Designing a nanobody against a Nocardia DUF6879 protein

The target is a DUF6879 family protein from Nocardia, or possibly one domain of it.

Target sequence: MKILQADEFLGLFEQCKESAFHIEVRDAYAVPDESEPFRRFLRNEEDDYEWFRDWLNIVNALGKRGAIMTRVRVVTEPHSDYHRWLLKTTKLNAEAGEDIRYLSRQMVDASKVPSDDWWIFDNHQVVFNLVDNEGRPAGGAATTDIQIVEHCRRVREQLWEMAIPYPEYFRSSAEGTDRP

Starting nanobody: EVQLVESGGGLVQPGGSLRLSCAASGRTGSIFPMAWFRQAPGQEREFVAGINVLSGSTLYADSVRGRFTNSRDNSKNTLYLQMNSLRAEDTAVYYCAAGLWNPDRGIFSARLMNYWGQGTLVTVSS

Here is the predicted structure of the unmutated complex.
């Protein structure tokens, strides 16, 4: 596996031609609890989402090239404050062109949930989102190893089928309020 | 490893200006968010200003928006904080921080920062 520099990993989104898929399995709610956007959410304050625009621009550009971005988020219920905030901000991801699905951890056999977050780019390259012992980001590890890629593709297929599209999941949860 | 060194702190009167610098060295290619935090005596560390080092996009805490400007010299791996219209409540130790790879989060949190400088003291005294 190759440890990617930040520009190399970001460059994979620019190079993506057909598809990018992300699986998120971490309950990382404690990590962002000091961030200003999260604090605004907790105080019911307005947010212009300026902090999110770089990512939303990447998503939009990928969709304009005809590529498809998909995501599964495995979440623990009942939702933490972090997950409540995430559910609210997911509307922006979806509007930018991501096809996002949510999967409740209680609805899936734990043995089928990966231990790490990862991306699959164009069905042939996997990048693991590394974390340190304290749960902080520790870079990305890229591989094209056929056995690893085929395994991740099978996991994607299984979890995607079980996961619920964001609009439906959001409406059925306690967090299903839209802003007028 | 990444090393961060702040400079430019000092004593200034209310309404004055200071420019802080943060020089990054080492394996800086994995750095994505860089930010300034500050800590007044007896207070928790708080976010001041952040920058996405690849796009140049910036974010500010409400308490400093319009007074502080965050910028980066790409050729020198140096982050700057221009602080104008300084107030007594801006008195603190200012820390430069950097985090690793997190492009789809866009969030500046102290717990996400892997590397920290030693800090530089800014005193705003009337």

Numbering runs sequentially along each chain, without an antibody scheme. The target's site combines hydrophobic helical residues (Phe9, Leu10, Phe13, Trp51, Trp55, Trp85), charged groups (Glu24, Asp54, Arg71) and loops around Pro32 and Pro137. All structures and binding changes described here are a computer model's predictions, not measurements. Each mutant is built on and compared with the working design, the best so far.

1. Q: Binder Leu54, in CDR2, lies against target Ala6 and Leu10. What does Leu54 to Arg do?

A: Predicted affinity is about the same, and leucine stays. The arginine keeps Leu10, gives up Ala6 and forms a salt bridge with target Asp7, so the gains may simply offset the loss.

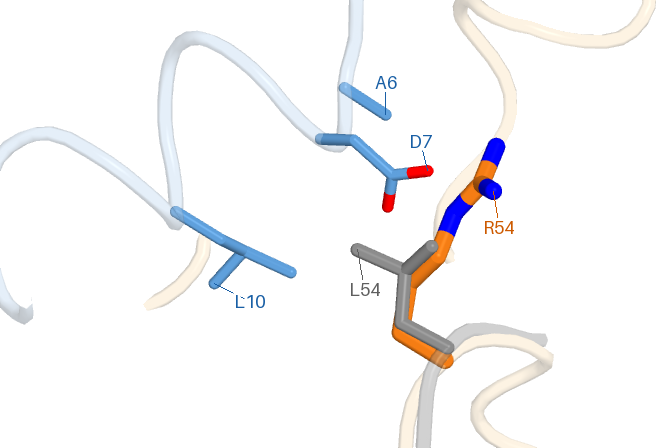
Leu54 to Arg, with the old side chain gray, the new one orange, and target Ala6, Asp7 and Leu10 blue. The close-ups each come from a single predicted structure, whose polar contacts are dashed; some don't hold up in repeat predictions, and the text doesn't count them.

2. Q: In CDR2, Asn52 and Ser55 both hydrogen-bond to target Asp54. What follows from Asn52 to Leu with Ser55 to Asn?

A: This mutant is expected to be a much weaker binder and is dropped. It cannot be placed reliably on the target, so its contacts are unknown. Leucine's side chain cannot donate a hydrogen bond, a plausible but unisolated cause.

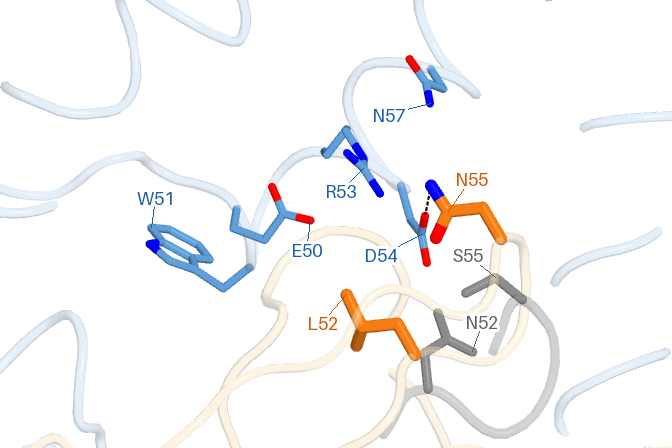
Asn52 to Leu and Ser55 to Asn, near target Glu50, Trp51, Arg53, Asp54 and Asn57.

3. Q: What if the only substitution is Ser55 to Thr, at one of those hydrogen bonds to target Asp54?

A: Predicted affinity is higher, and Thr55 enters the working design. Threonine preserves the bond and also rests against Asp54, probably thanks to its extra methyl group.

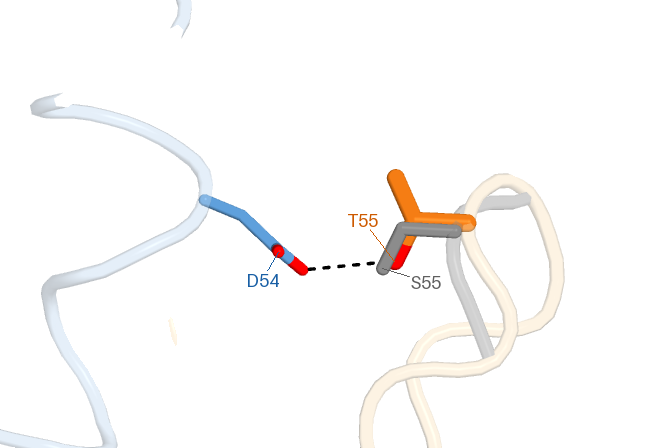
Ser55 to Thr, beside target Asp54.

4. Q: Binder Thr55 now bonds to and touches target Asp54, while Leu100 in CDR3 meets target Pro137 and Ala138. How do Thr55 to Ala and Leu100 to Tyr fare?

A: The pair is computed to be unfavorable and is not kept. Ala55 has no stable contact, binder Asn52 loses its bond to Asp54, and Tyr100 sits on target Ala138 and Gly139. The missing hydrogen bonds may matter, though either substitution could be responsible.

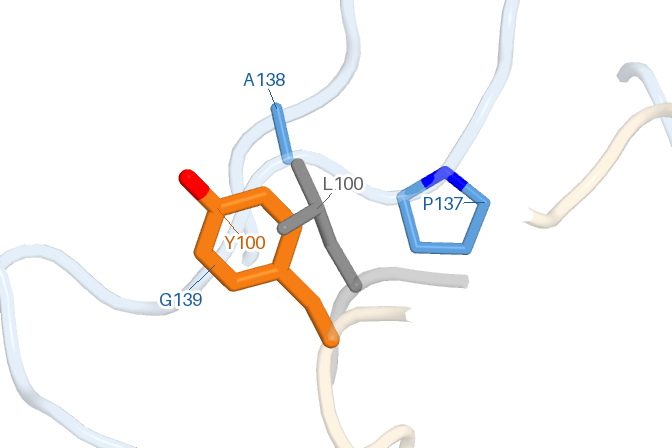
Leu100 to Tyr, with target Pro137, Ala138 and Gly139.

5. Q: In CDR3, Ile107 nestles among target Pro32, Trp51 and Trp85, and Asn114 hydrogen-bonds to the backbone of target Pro137. What about Ile107 to Arg with Asn114 to Ser?

A: The result is a far poorer predicted binder, so neither is kept. Arg107 retains Trp85 and bonds to target Tyr82 but leaves Pro32 and Trp51, while Ser114 only grazes its loop. Placing a charge in a hydrophobic patch and losing the backbone bond could both contribute.

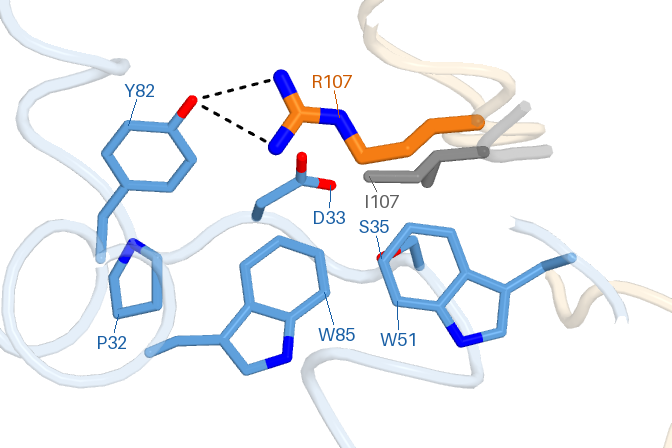
Ile107 to Arg, among target Pro32, Trp51, Tyr82 and Trp85.

6. Q: Asp104 in CDR3 forms a salt bridge with target Arg71, touches Trp55 and sits near the like-charged Glu24. Binder Thr55 engages target Asp54. What comes of Thr55 to Tyr with Asp104 to Leu?

A: Predicted affinity is much lower, and the working design stands. Tyr55 touches target Leu10, Asp54 and Ile58, and Leu104 meets target Phe13, Trp55 and Trp119. The added packing apparently cannot replace a hydrogen bond and a salt bridge.

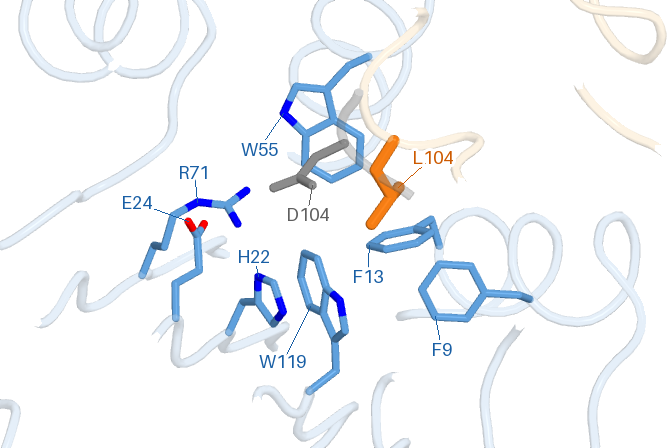
Asp104 to Leu, with target Phe13, Glu24, Trp55, Arg71 and Trp119.

7. Q: Binder Asn52 hydrogen-bonds to target Asp54. What is the effect of Asn52 to Val alone?

A: The substitution is computed to be strongly unfavorable and is discarded. Valine makes only glancing contact with Asp54. This single change suggests that the carboxylate needs a polar partner here, which also fits mutant 2.

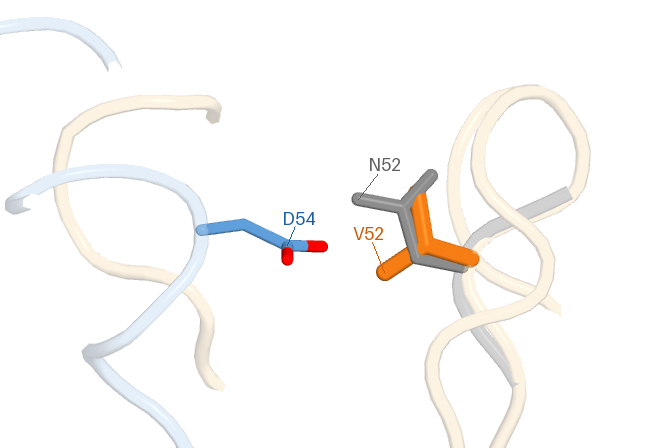
Asn52 to Val, beside target Asp54.

8. Q: In CDR3, Leu100 touches target Pro137 and Ala138, and Trp101 leans on target Phe9 and Phe13. What happens with Leu100 to Arg and Trp101 to Tyr?

A: A much weaker binder is expected, and both are left behind. The nanobody shifts position, with Arg100 forming a salt bridge to target Glu50 near the like-charged Arg53, and Tyr101 just brushing target Trp51 and Pro137. The new charge pair probably cannot repay the lost hydrophobic contacts.

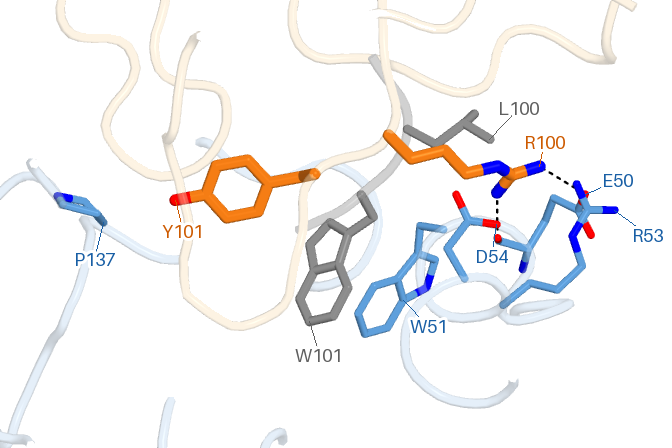
Leu100 to Arg and Trp101 to Tyr near target Glu50, Trp51, Arg53 and Pro137, with the old binder laid onto the new pose.

9. Q: Ser30 in CDR1 skims target Leu4, Gln5 and Ala6, while binder Ile107 contacts target Pro32, Trp51 and Trp85. How do Ser30 to Phe and Ile107 to Leu fare?

A: This mutant is a better predicted binder and becomes the working design. Phe30 covers target Ile3, Leu4 and Gln5. Leu107 keeps both tryptophans and reaches target Ser35 and Pro37. Fuller nonpolar packing is a likely reason, though the two contributions cannot be separated.

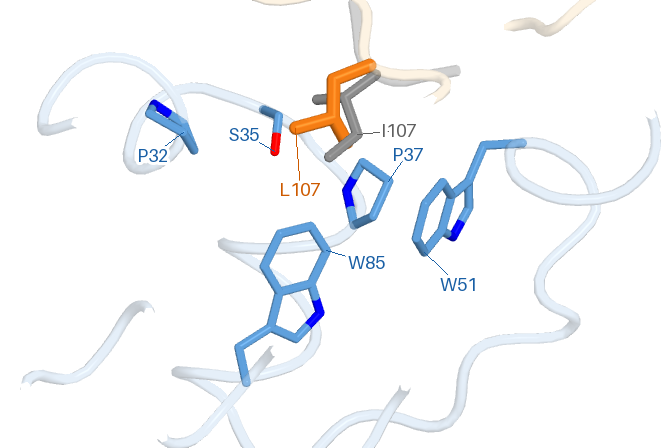
Ile107 to Leu, among target Pro32, Ser35, Pro37, Trp51 and Trp85.

10. Q: Gly29 in CDR1 shares a backbone-to-backbone hydrogen bond with target Ala6. What does Gly29 to Val do?

A: Predicted affinity is far lower, so glycine stays. Val29 finds no lasting contact, and its neighbor Phe30 loses target Ile3, Leu4 and Gln5. Glycine probably permits a close approach or backbone shape that branched valine cannot.

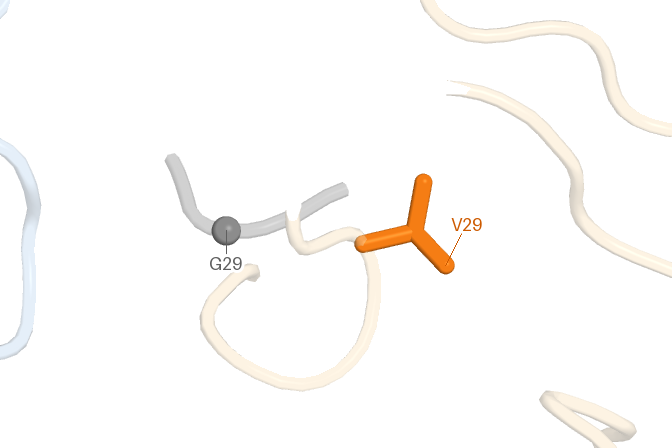
Gly29 to Val, with the old binder laid onto the new pose and no target residue near enough to draw.

11. Q: Binder Asp104 now bonds to target His22, pairs with Arg71 and touches Trp55 and Trp119. Met113, also in CDR3, grazes target Arg136. What follows from Asp104 to Tyr with Met113 to Asp?

A: The pair is computed to be highly unfavorable and is dropped. No reliable bound arrangement emerges, so contacts cannot explain the result. Tyrosine's bulk and lack of charge are one possibility.

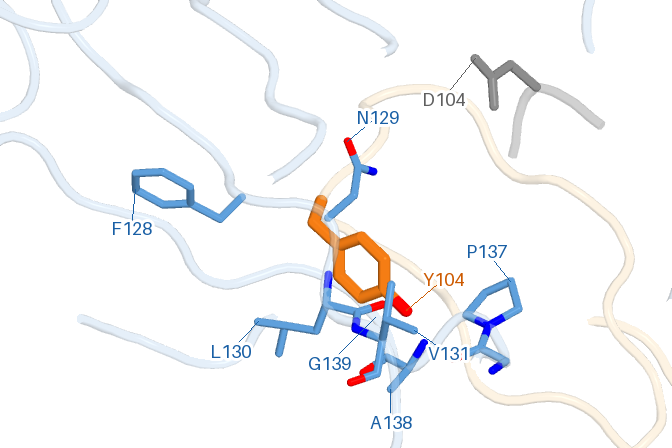
Asp104 to Tyr, laid onto the earlier design's pose, near target Asn129, Arg136, Pro137 and Ala138.

12. Q: Binder Thr55 bonds to and touches target Asp54, and Gly106 in CDR3 scarcely reaches target Trp51. What about Thr55 to Ser with Gly106 to Pro?

A: This mutant is expected to be a stronger binder, and both substitutions carry forward. Ser55 keeps the hydrogen bond, and Pro106 fits against target Trp51 and Phe52. Binder Asn102 gains a bond to target Asn129, and binder Pro103 meets target Trp55. Proline may fill space and stiffen the loop, an idea that fits serine trailing threonine in mutant 3, but it is not tested alone.

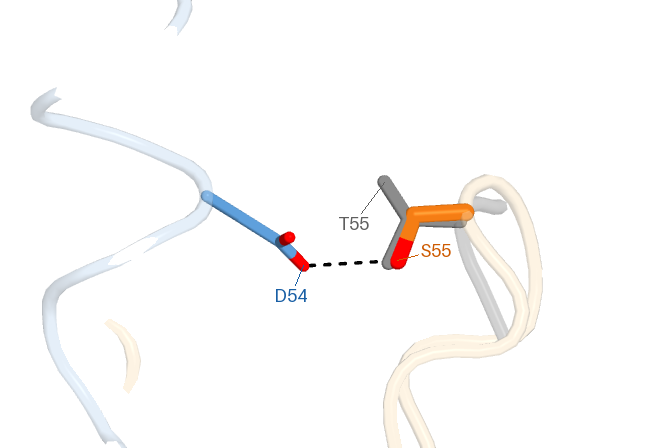
Thr55 to Ser, beside target Asp54.

13. Q: In CDR3, Leu100 touches target Ala138, while Arg111 lies along target Val31 and Glu34 and forms a salt bridge with Asp33. What comes of Leu100 to Pro with Arg111 to Gly?

A: They give a much poorer predicted binder and are not kept. Pro100 touches target Pro137, and Gly111 retains only a hydrogen bond from its backbone to Glu34. Binder Leu59 also leaves target Glu50 and Trp51. Losing the arginine's contacts, altering the loop's flexibility, or both may be to blame.

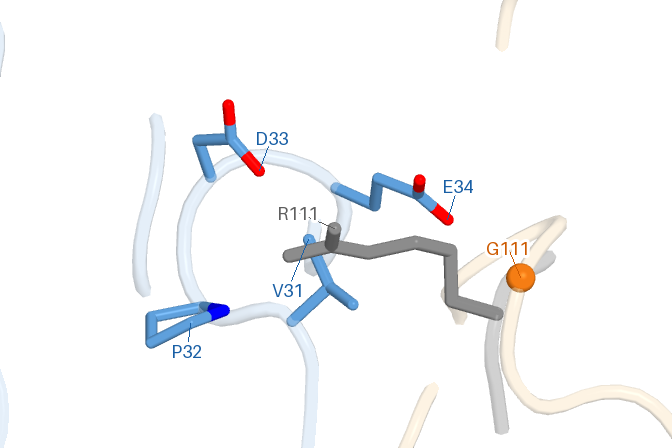
Arg111 to Gly, with target Val31, Pro32, Asp33 and Glu34.

14. Q: Arg105 in CDR3 rests on target Trp85 and hydrogen-bonds to Thr89, close to the like-charged Arg73. Binder Phe108 brushes target Ser35. What happens with Arg105 to Leu and Phe108 to His?

A: Predicted affinity is lower, leaving the working design unchanged. Leu105 touches target Tyr29 instead, His108 makes no consistent contact, and binder Asn102 loses its bond to target Asn129. The arginine's contacts may outweigh its repulsion, although His108 could share the blame.

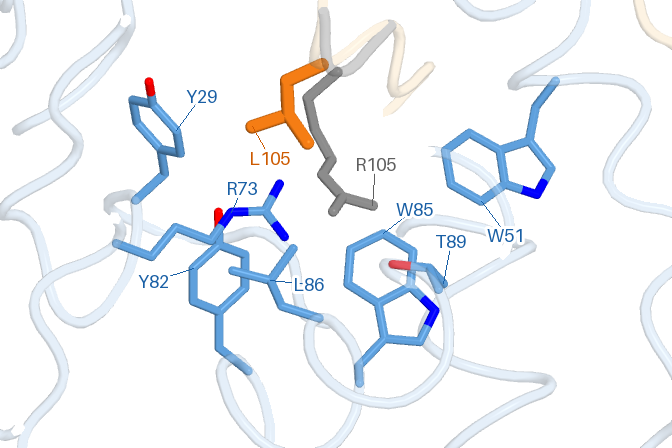
Arg105 to Leu, with target Tyr29, Arg73, Trp85 and Thr89.

15. Q: Binder Phe30 covers target Ile3, Leu4 and Gln5, and binder Asp104 engages target His22, Arg71, Trp55 and Trp119. How do Phe30 to Thr and Asp104 to Phe fare?

A: A far weaker binder is expected, and the mutant is discarded. Thr30 only skims target Gln5 and Ala6. Phe104 contacts target Phe9, Trp55, Trp119 and Asn129 but loses the links to His22 and Arg71. Those polar losses and the thinner CDR1 packing are both plausible causes.

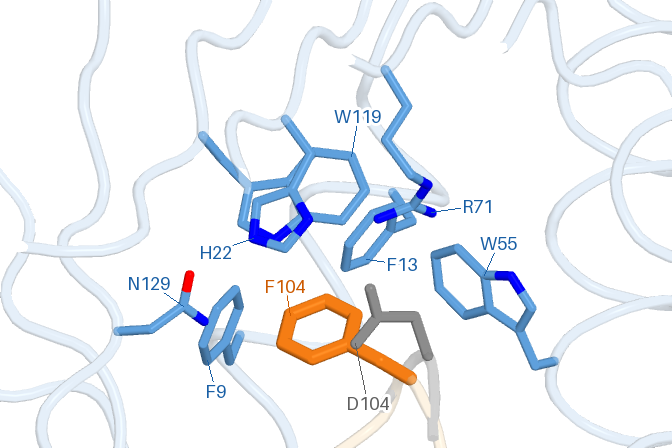
Asp104 to Phe, among target Phe9, His22, Trp55, Arg71, Trp119 and Asn129.

The best design overall is mutant 12, whose modelled interface is confident and whose predicted affinity is far higher than the starting nanobody's. It carries Ser30 to Phe, Gly106 to Pro and Ile107 to Leu, with position 55 back at serine.

Final sequence: EVQLVESGGGLVQPGGSLRLSCAASGRTGFIFPMAWFRQAPGQEREFVAGINVLSGSTLYADSVRGRFTNSRDNSKNTLYLQMNSLRAEDTAVYYCAAGLWNPDRPLFSARLMNYWGQGTLVTVSS

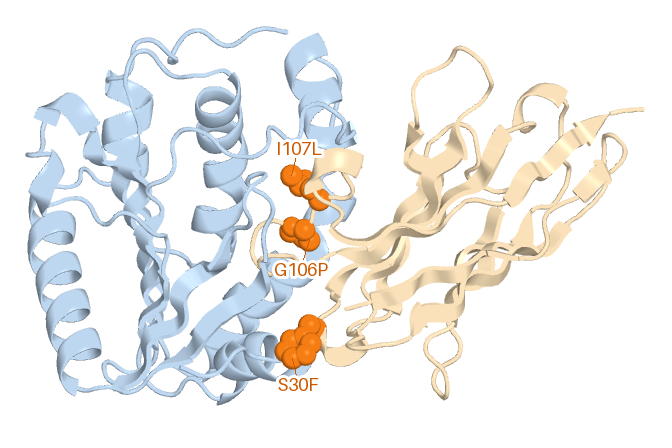
The final complex, with the target pale blue, the binder pale orange and side chains that differ from the start as orange spheres.

The predictions favor a binder that covers this target's hydrophobic patches while keeping its charged groups paired. In CDR3, that means nonpolar residues such as Pro106 and Leu107 at the patch formed by target Trp51, Phe52 and Trp85. It also means Asp104 facing target Arg71 and His22, and arginines at 105 and 111 reaching target Thr89 and Asp33, though all these CDR3 preferences come from paired substitutions. In CDR2, small hydrogen-bond donors suit target Asp54: Asn52 and serine or threonine at 55, alongside the untested Ser57. In CDR1, the predictions favor Gly29 against the backbone of target Ala6, probably helped by an aromatic residue at 30.

They disfavor valine at binder positions 29 and 52, and combinations that put a charge at 107 or replace Asp104 with a hydrophobic or aromatic side chain. Added packing is predicted to help most when the existing hydrogen bonds and salt bridges survive.